A phenylalanine in a loop, directly following another, marks this site on a DUF2922 domain-containing protein from Bacillota. A strand and a helix complete the surface facing the binder, a nanobody. All structures and binding outcomes here are computed, not measured.

Target sequence: MKTLELKFTNEDNRVVTISLQDPVESIDPETIRQVMDDMIEANTFFSNGGDLVEKHSARIVERYVEDIEW

Starting nanobody: QVQLVESGGGLVQAGGSLRLSCTASGRGFEVPNVAWFRQAPGKERDRVSAILISSGETWYHDSVKGRFTISRDNAKNTVYLQMNSLKPEDTAVYYCAATIFDLRTLRVDKDYWGQGTQVTVSS

The two are predicted to dock like this:
């Protein structure tokens, strides 16, 4: 299972992470930049450090687990 | 297609309580945040409260802090707004709003709104 993490800076200069589960396999960086700009412009993201103001970073996180039998 | 459906509005006396619900329905999308707005007659829509679904971080307008509580039930795709100690000035149409992500394309429908639910607080 993969998680797309979108990180923003808010008005208090703190990092806010918004996570989306199971993104498509091929992710166009220009699409990510546009999505993040749209989120900054949205009227729905209020945080305790103020509004989202700047894109910080984006990443895909995937965890693998292998149990060891003894 | 995604739908946001509000419920739980009504008429209540000052000092009373109501619980609003916002349920997201549909498939193939994700809703990373839900916000509540309200609009009294002749006024602009105002921010009330919001929640980031992934982290559970909440926000409240100063006028409702200590009286309103936003929460989520991810299993039901539902966000609640518990409104306690209601005042006549809380009278408004309450809307839930969200940013909708299509998980296949990462397309965004920002500022997607429900139909609204009326809350009337009598003195």

Numbering runs sequentially along each chain, without an antibody scheme. Mutations are always in the binder, and each candidate is compared with the template, the best design so far.

## Candidate 1: Leu106Trp

With Leu106Trp in CDR3, binding probably persists unchanged. Leucine rests against target Ile27 and Thr31, while tryptophan also reaches Leu4, Leu20, Pro23, Val24 and Val35. This largely hydrophobic patch has room for the ring but apparently does not reward it.

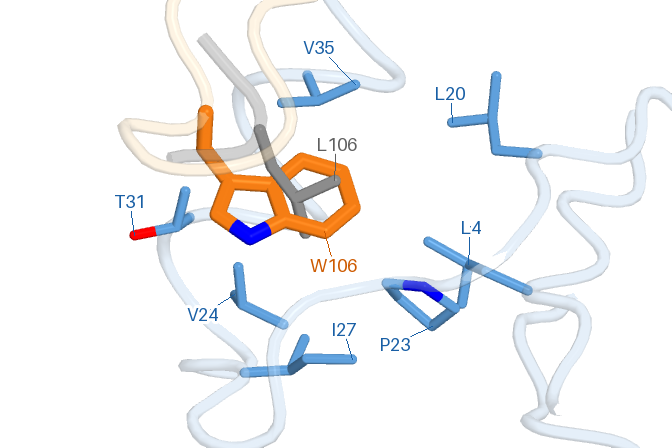
Leu106Trp beside target Leu20, Ile27 and Thr31, with the old side chain gray, the new one orange and target residues blue. In every panel, a dashed line is a polar contact in that particular model; the text follows the consensus of the predictions, so the two can differ.

## Candidate 2: Leu106Tyr

The Leu106Tyr variant's predicted binding parallels the template's. Tyrosine keeps leucine's partners, adds target Pro23, Val24 and Ile32, and hydrogen bonds to the Val24 backbone. Again a broader footprint brings no advantage, so leucine stays.

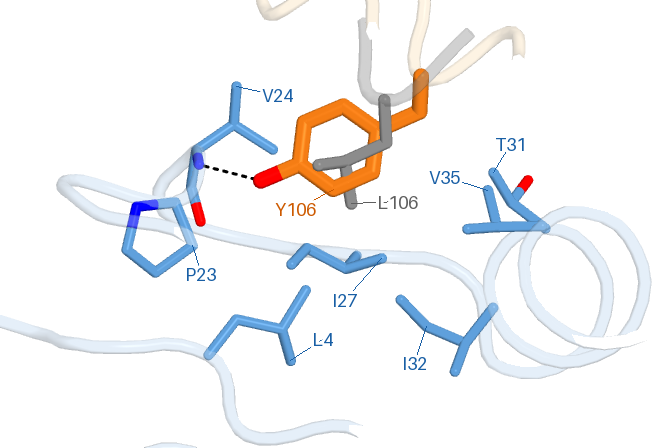
Leu106Tyr with target Pro23, Val24, Ile27 and Thr31.

## Candidate 3: Asn33Gln

Asn33Gln, in CDR1, is a predicted regression from the template. Asparagine hydrogen bonds to the backbone of target Thr44 and lies against Phe45. The glutamine variant cannot be placed reliably; its extra methylene may put the amide out of register.

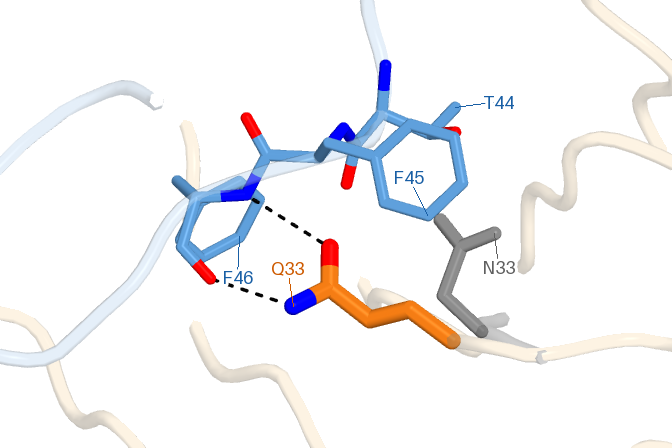
Asn33Gln near target Thr44, Phe45 and Phe46.

## Candidate 4: Thr99Leu

Carrying Thr99Leu in CDR3, the binder is expected to bind as before. It gives up a hydrogen bond to target Thr44, keeps Phe45 and gains Met39. Hydrophobic contact plausibly compensates for the polar one.

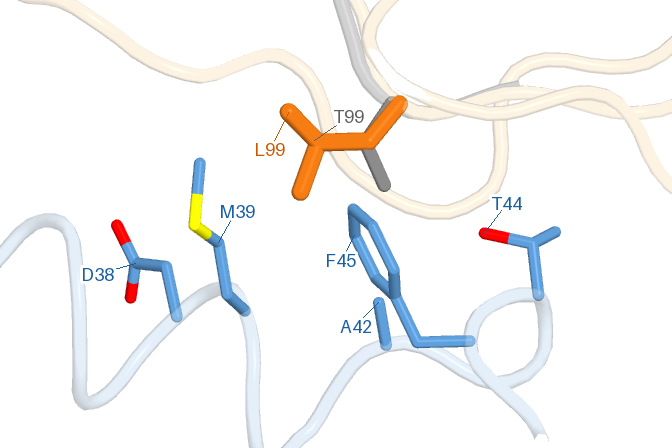
Thr99Leu among target Met39, Thr44 and Phe45.

## Candidate 5: Asn33Tyr

If tested, Asn33Tyr should come out level with the template. Tyrosine preserves the Thr44 backbone bond and Phe45 contact on the target and adds a bond to the Phe46 backbone, while binder Thr99 loses its bond to Thr44. Bulk alone therefore seems not to explain the glutamine result.

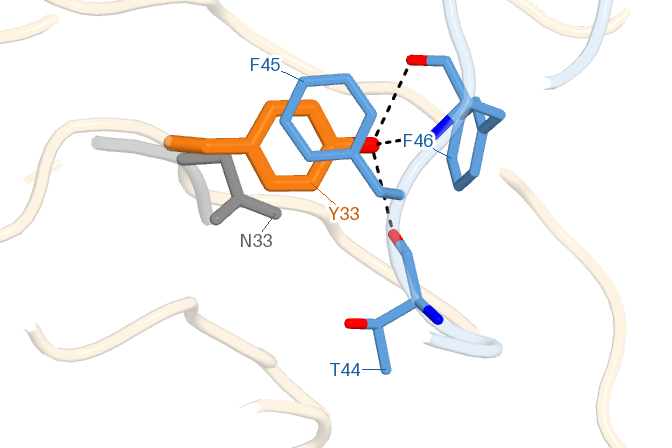
Asn33Tyr alongside target Thr44, Phe45 and Phe46.

## Candidate 6: Arg104Glu

Where Arg104Glu is made, modelled affinity is preserved. Either side chain at this CDR3 position only grazes target Val24, which may be why reversing the charge matters so little.

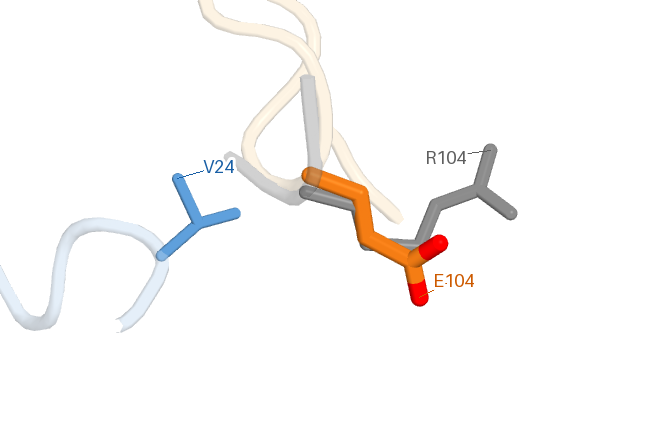
Arg104Glu near target Val24.

## Candidate 7: Asn33Glu

For Asn33Glu, binding probably deteriorates. No dependable arrangement emerges to replace asparagine's contacts with target Thr44 and Phase-neighboring Phe45. Glutamate's side chain cannot ordinarily donate a hydrogen bond, but neutral glutamine also falls behind, so their shared shape may matter more than charge.

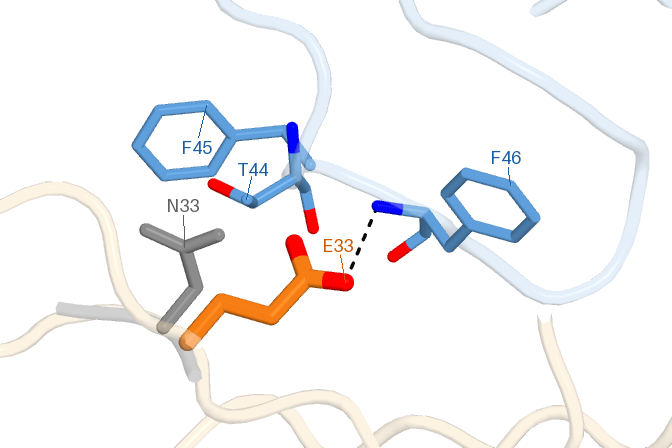
Asn33Glu near target Thr44, Phe45 and Phe46.

## Candidate 8: Thr58Asp

Thr58Asp, in CDR2, is predicted to match the template. A hydrogen bond from this residue's backbone to target Asn48 fades to a marginal contact, suggesting that the bond contributes little.

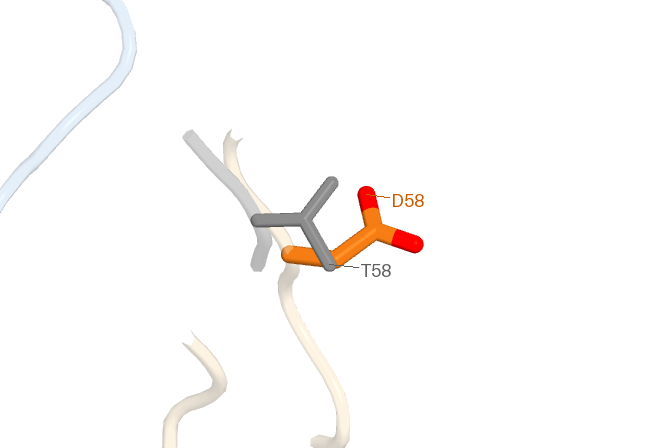
Thr58Asp, with no target residue close enough to be drawn.

## Candidate 9: Glu30Ile and Asp111Gly

Glu30Ile in CDR1 with Asp111Gly in CDR3 is a computed step back. Isoleucine retains target Leu20 but drops glutamate's hydrogen bond to the Gln21 backbone. Glycine forfeits aspartate's contact with target Ala42 and its bonds to Asn43. Either loss could be responsible.

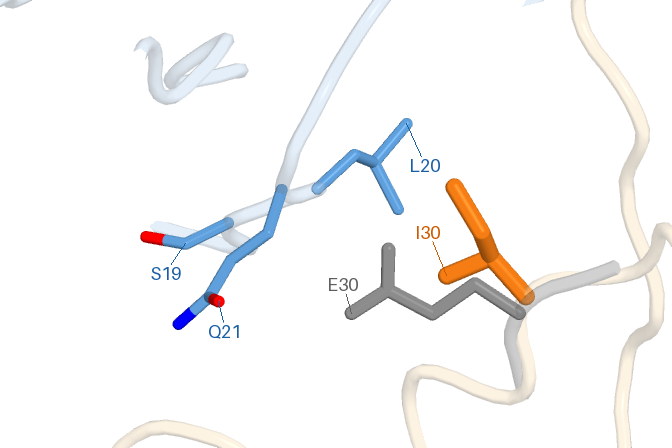
Glu30Ile beside target Ser19, Leu20 and Gln21.

## Candidate 10: Val108Ile and Asp111Thr

With Val108Ile and Asp111Thr, both in CDR3, the binder is expected to bind less readily. Isoleucine shifts along the target helix from Val35 to Met39, keeping Asp38. Threonine loses the bonds to target Asn43 and merely brushes Thr44, and binder Lys110's salt bridge to target Glu41 disappears. Both paired candidates so far remove Asp111, but neither isolates its role.

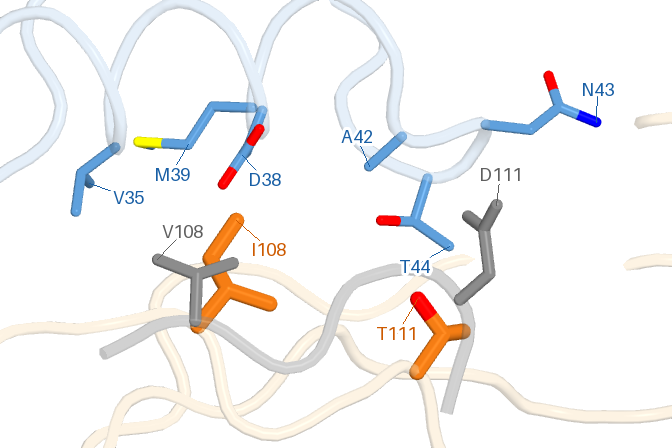
Val108Ile and Asp111Thr with target Val35, Asp38, Met39, Asn43 and Thr44.

## Candidate 11: Leu103Val

Leu103Val should finish even with the template. This CDR3 leucine only skims target Gln21 and Val24. The valine variant forms a hydrogen bond between its backbone and that of Val24, with no evident benefit.

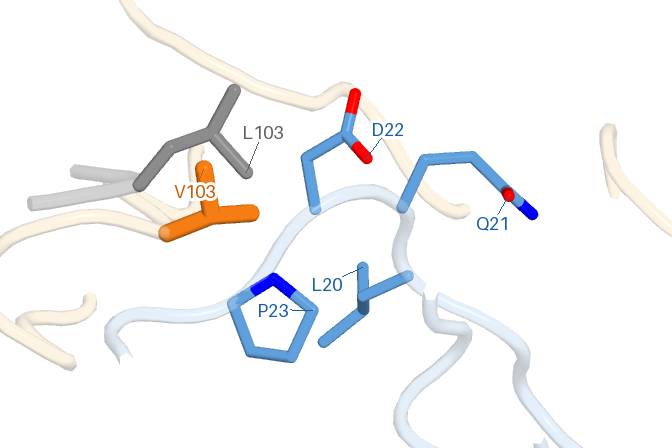
Leu103Val near target Leu20, Gln21, Asp22 and Pro23.

## Candidate 12: Leu52Phe

With Leu52Phe in CDR2, predicted affinity climbs. Leucine meets only target Phe45, whereas phenylalanine spans Phe45, Phe46 and the strand residue Val16. Binder Glu57 also gains a hydrogen bond to target Asn48. The ring likely fills hydrophobic space between loop and strand, and this candidate becomes the template.

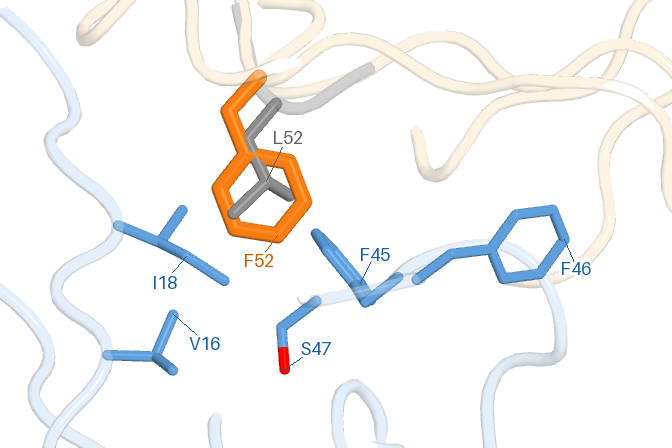
Leu52Phe among target Val16, Phe45 and Phe46.

## Candidate 13: Glu30Asn

For Glu30Asn, binding probably improves. Asparagine keeps the contact with target Leu20 and the Gln21 backbone bond, though it no longer leans on Gln21. The contacts do not explain the gain; shedding a negative charge near an acidic target may help. Asn30 is carried forward.

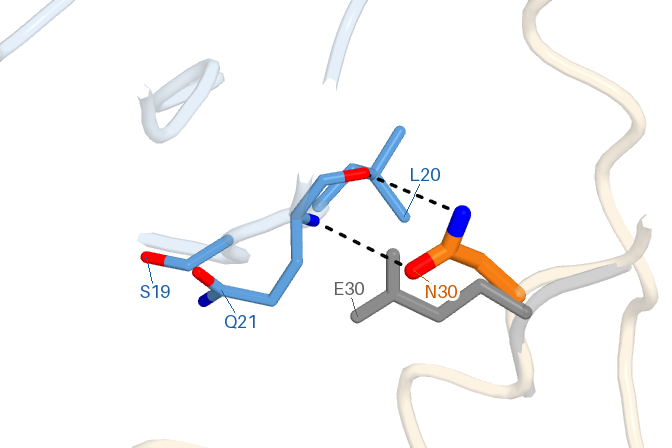
Glu30Asn beside target Ser19, Leu20 and Gln21.

## Candidate 14: Pro32Ile

Pro32Ile, in CDR1, is predicted to underperform the template. Proline touches target Ile18, Leu20 and Phase-adjacent Phe45; isoleucine loses Ile18. Binder Asn30 also leaves target Leu20, while Arg107 gains a salt bridge to target Asp38. Removing proline's backbone constraint may reseat the loop less favorably.

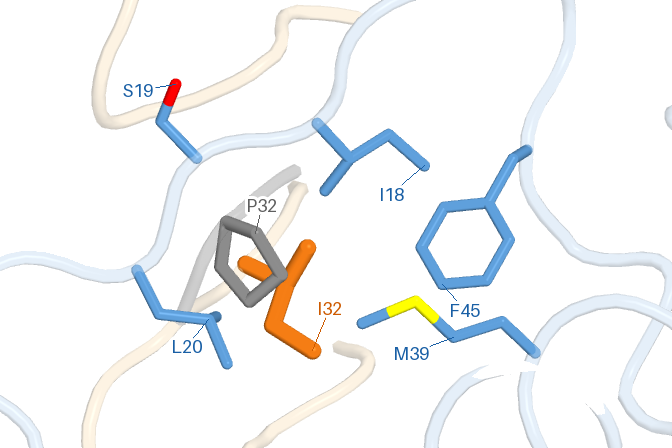
Pro32Ile among target Ile18, Leu20 and Phe45.

## Candidate 15: Leu103Trp

Leu103Trp registers no predicted change from the template. Leucine now sits against target Leu20 and Pro23. Tryptophan adds Leu4, Asp22, Val24 and Ile27, plus a bond to the Gln21 backbone. As at binder position 106, covering more of this patch earns nothing.

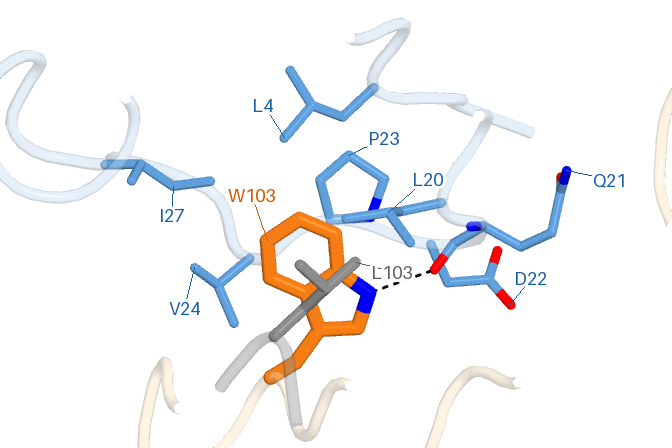
Leu103Trp with target Leu20, Gln21, Pro23 and Val24.

## Candidate 16: Pro32Ile and Ser55Gly

With Pro32Ile and the CDR2 mutation Ser55Gly, the binder is expected to bind more readily. Isoleucine again holds target Leu20 and Phe45 without Ile18, and neither serine nor glycine at 55 makes lasting target contact. Binder Ser54 gains contact with target Ser19 and a hydrogen bond to Gln21, Asn30 lets go of the strand, and the Arg107 bridge to target Asp38 reappears.

Since Pro32Ile alone falls behind, Gly55 makes the difference in this background, perhaps by letting CDR2 bend to position Ser54. Ser55Gly alone is untested. Both mutations enter the template.

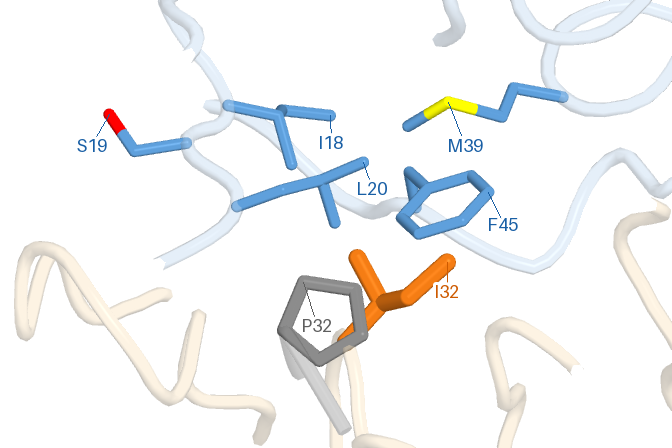
Pro32Ile with target Ile18, Leu20 and Phe45.

## Candidate 17: Ser54Asn and Lys110Tyr

Ser54Asn with Lys110Tyr should come out far behind the template. Serine in CDR2 engages target Ser19 and Gln21, and lysine in CDR3 lies along Ala42 and Thr44. The variant has no trustworthy docked arrangement. Either bulkier side chain might crowd the interface, but their effects cannot be separated.

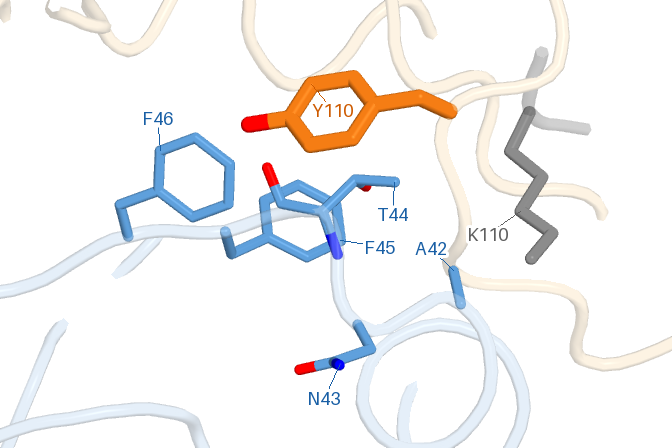
Lys110Tyr, with the variant laid onto the earlier design's pose, near target Ala42, Asn43 and Thr44.

## Candidate 18: Arg107Lys

Where Arg107Lys is made in CDR3, modelled affinity drops sharply. Arginine lies against target Gln34 and forms a salt bridge with Asp38, whereas lysine holds no stable contact. The charge is the same, so arginine's reach and flat, multiply bonding guanidinium probably matter.

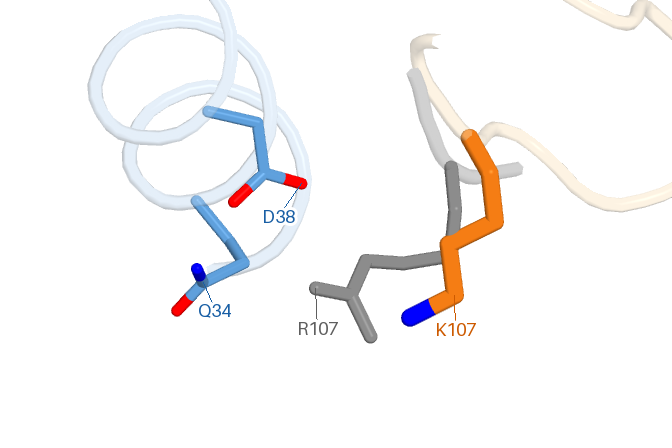
Arg107Lys beside target Gln34 and Asp38.

## The resulting design

The best design is candidate 16, carrying Glu30Asn, Pro32Ile, Leu52Phe and Ser55Gly. It is predicted to bind far better than the starting nanobody, with a confidently modelled interface.

Final sequence: QVQLVESGGGLVQAGGSLRLSCTASGRGFNVINVAWFRQAPGKERDRVSAIFISGGETWYHDSVKGRFTISRDNAKNTVYLQMNSLKPEDTAVYYCAATIFDLRTLRVDKDYWGQGTQVTVSS

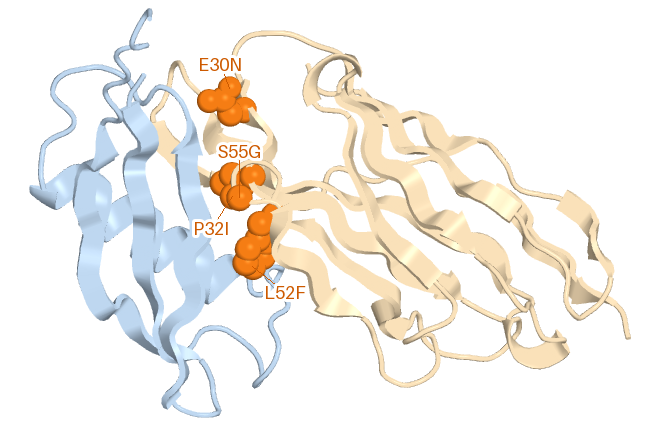
The whole final complex, with the target pale blue, the binder pale orange and side chains that differ from the start as orange spheres.

## What the target wants

The predictions favor a largely hydrophobic cradle for the target's loop phenylalanines. Binder Ile32, Asn33, Phe52 and Thr99 surround Phe45, while Ala35, Phe37, Arg47, Ala50 and Trp59 enclose Phe46, with Arg47 also pairing with target Asp51. Position 52 does better with an aromatic ring that reaches the strand. Position 33 suits asparagine or tyrosine, both of which bond to the target's loop backbone.

Along the target's strand, the favored arrangement has binder Ser54 bonding to Gln21, glycine next to it at 55, and asparagine over glutamate at 30. On the helix, binder Phe101 and Val108 cover Val35, and position 107 calls for arginine opposite Asp38.

The predictions argue against glutamine or glutamate at binder position 33, lysine at 107, and Ile32 without Gly55. They also counsel caution at 54, 108, 110 and 111, where the losses come only from paired mutations. Larger aromatics at 103 and 106 are tolerated, but their extra contacts bring no predicted gain.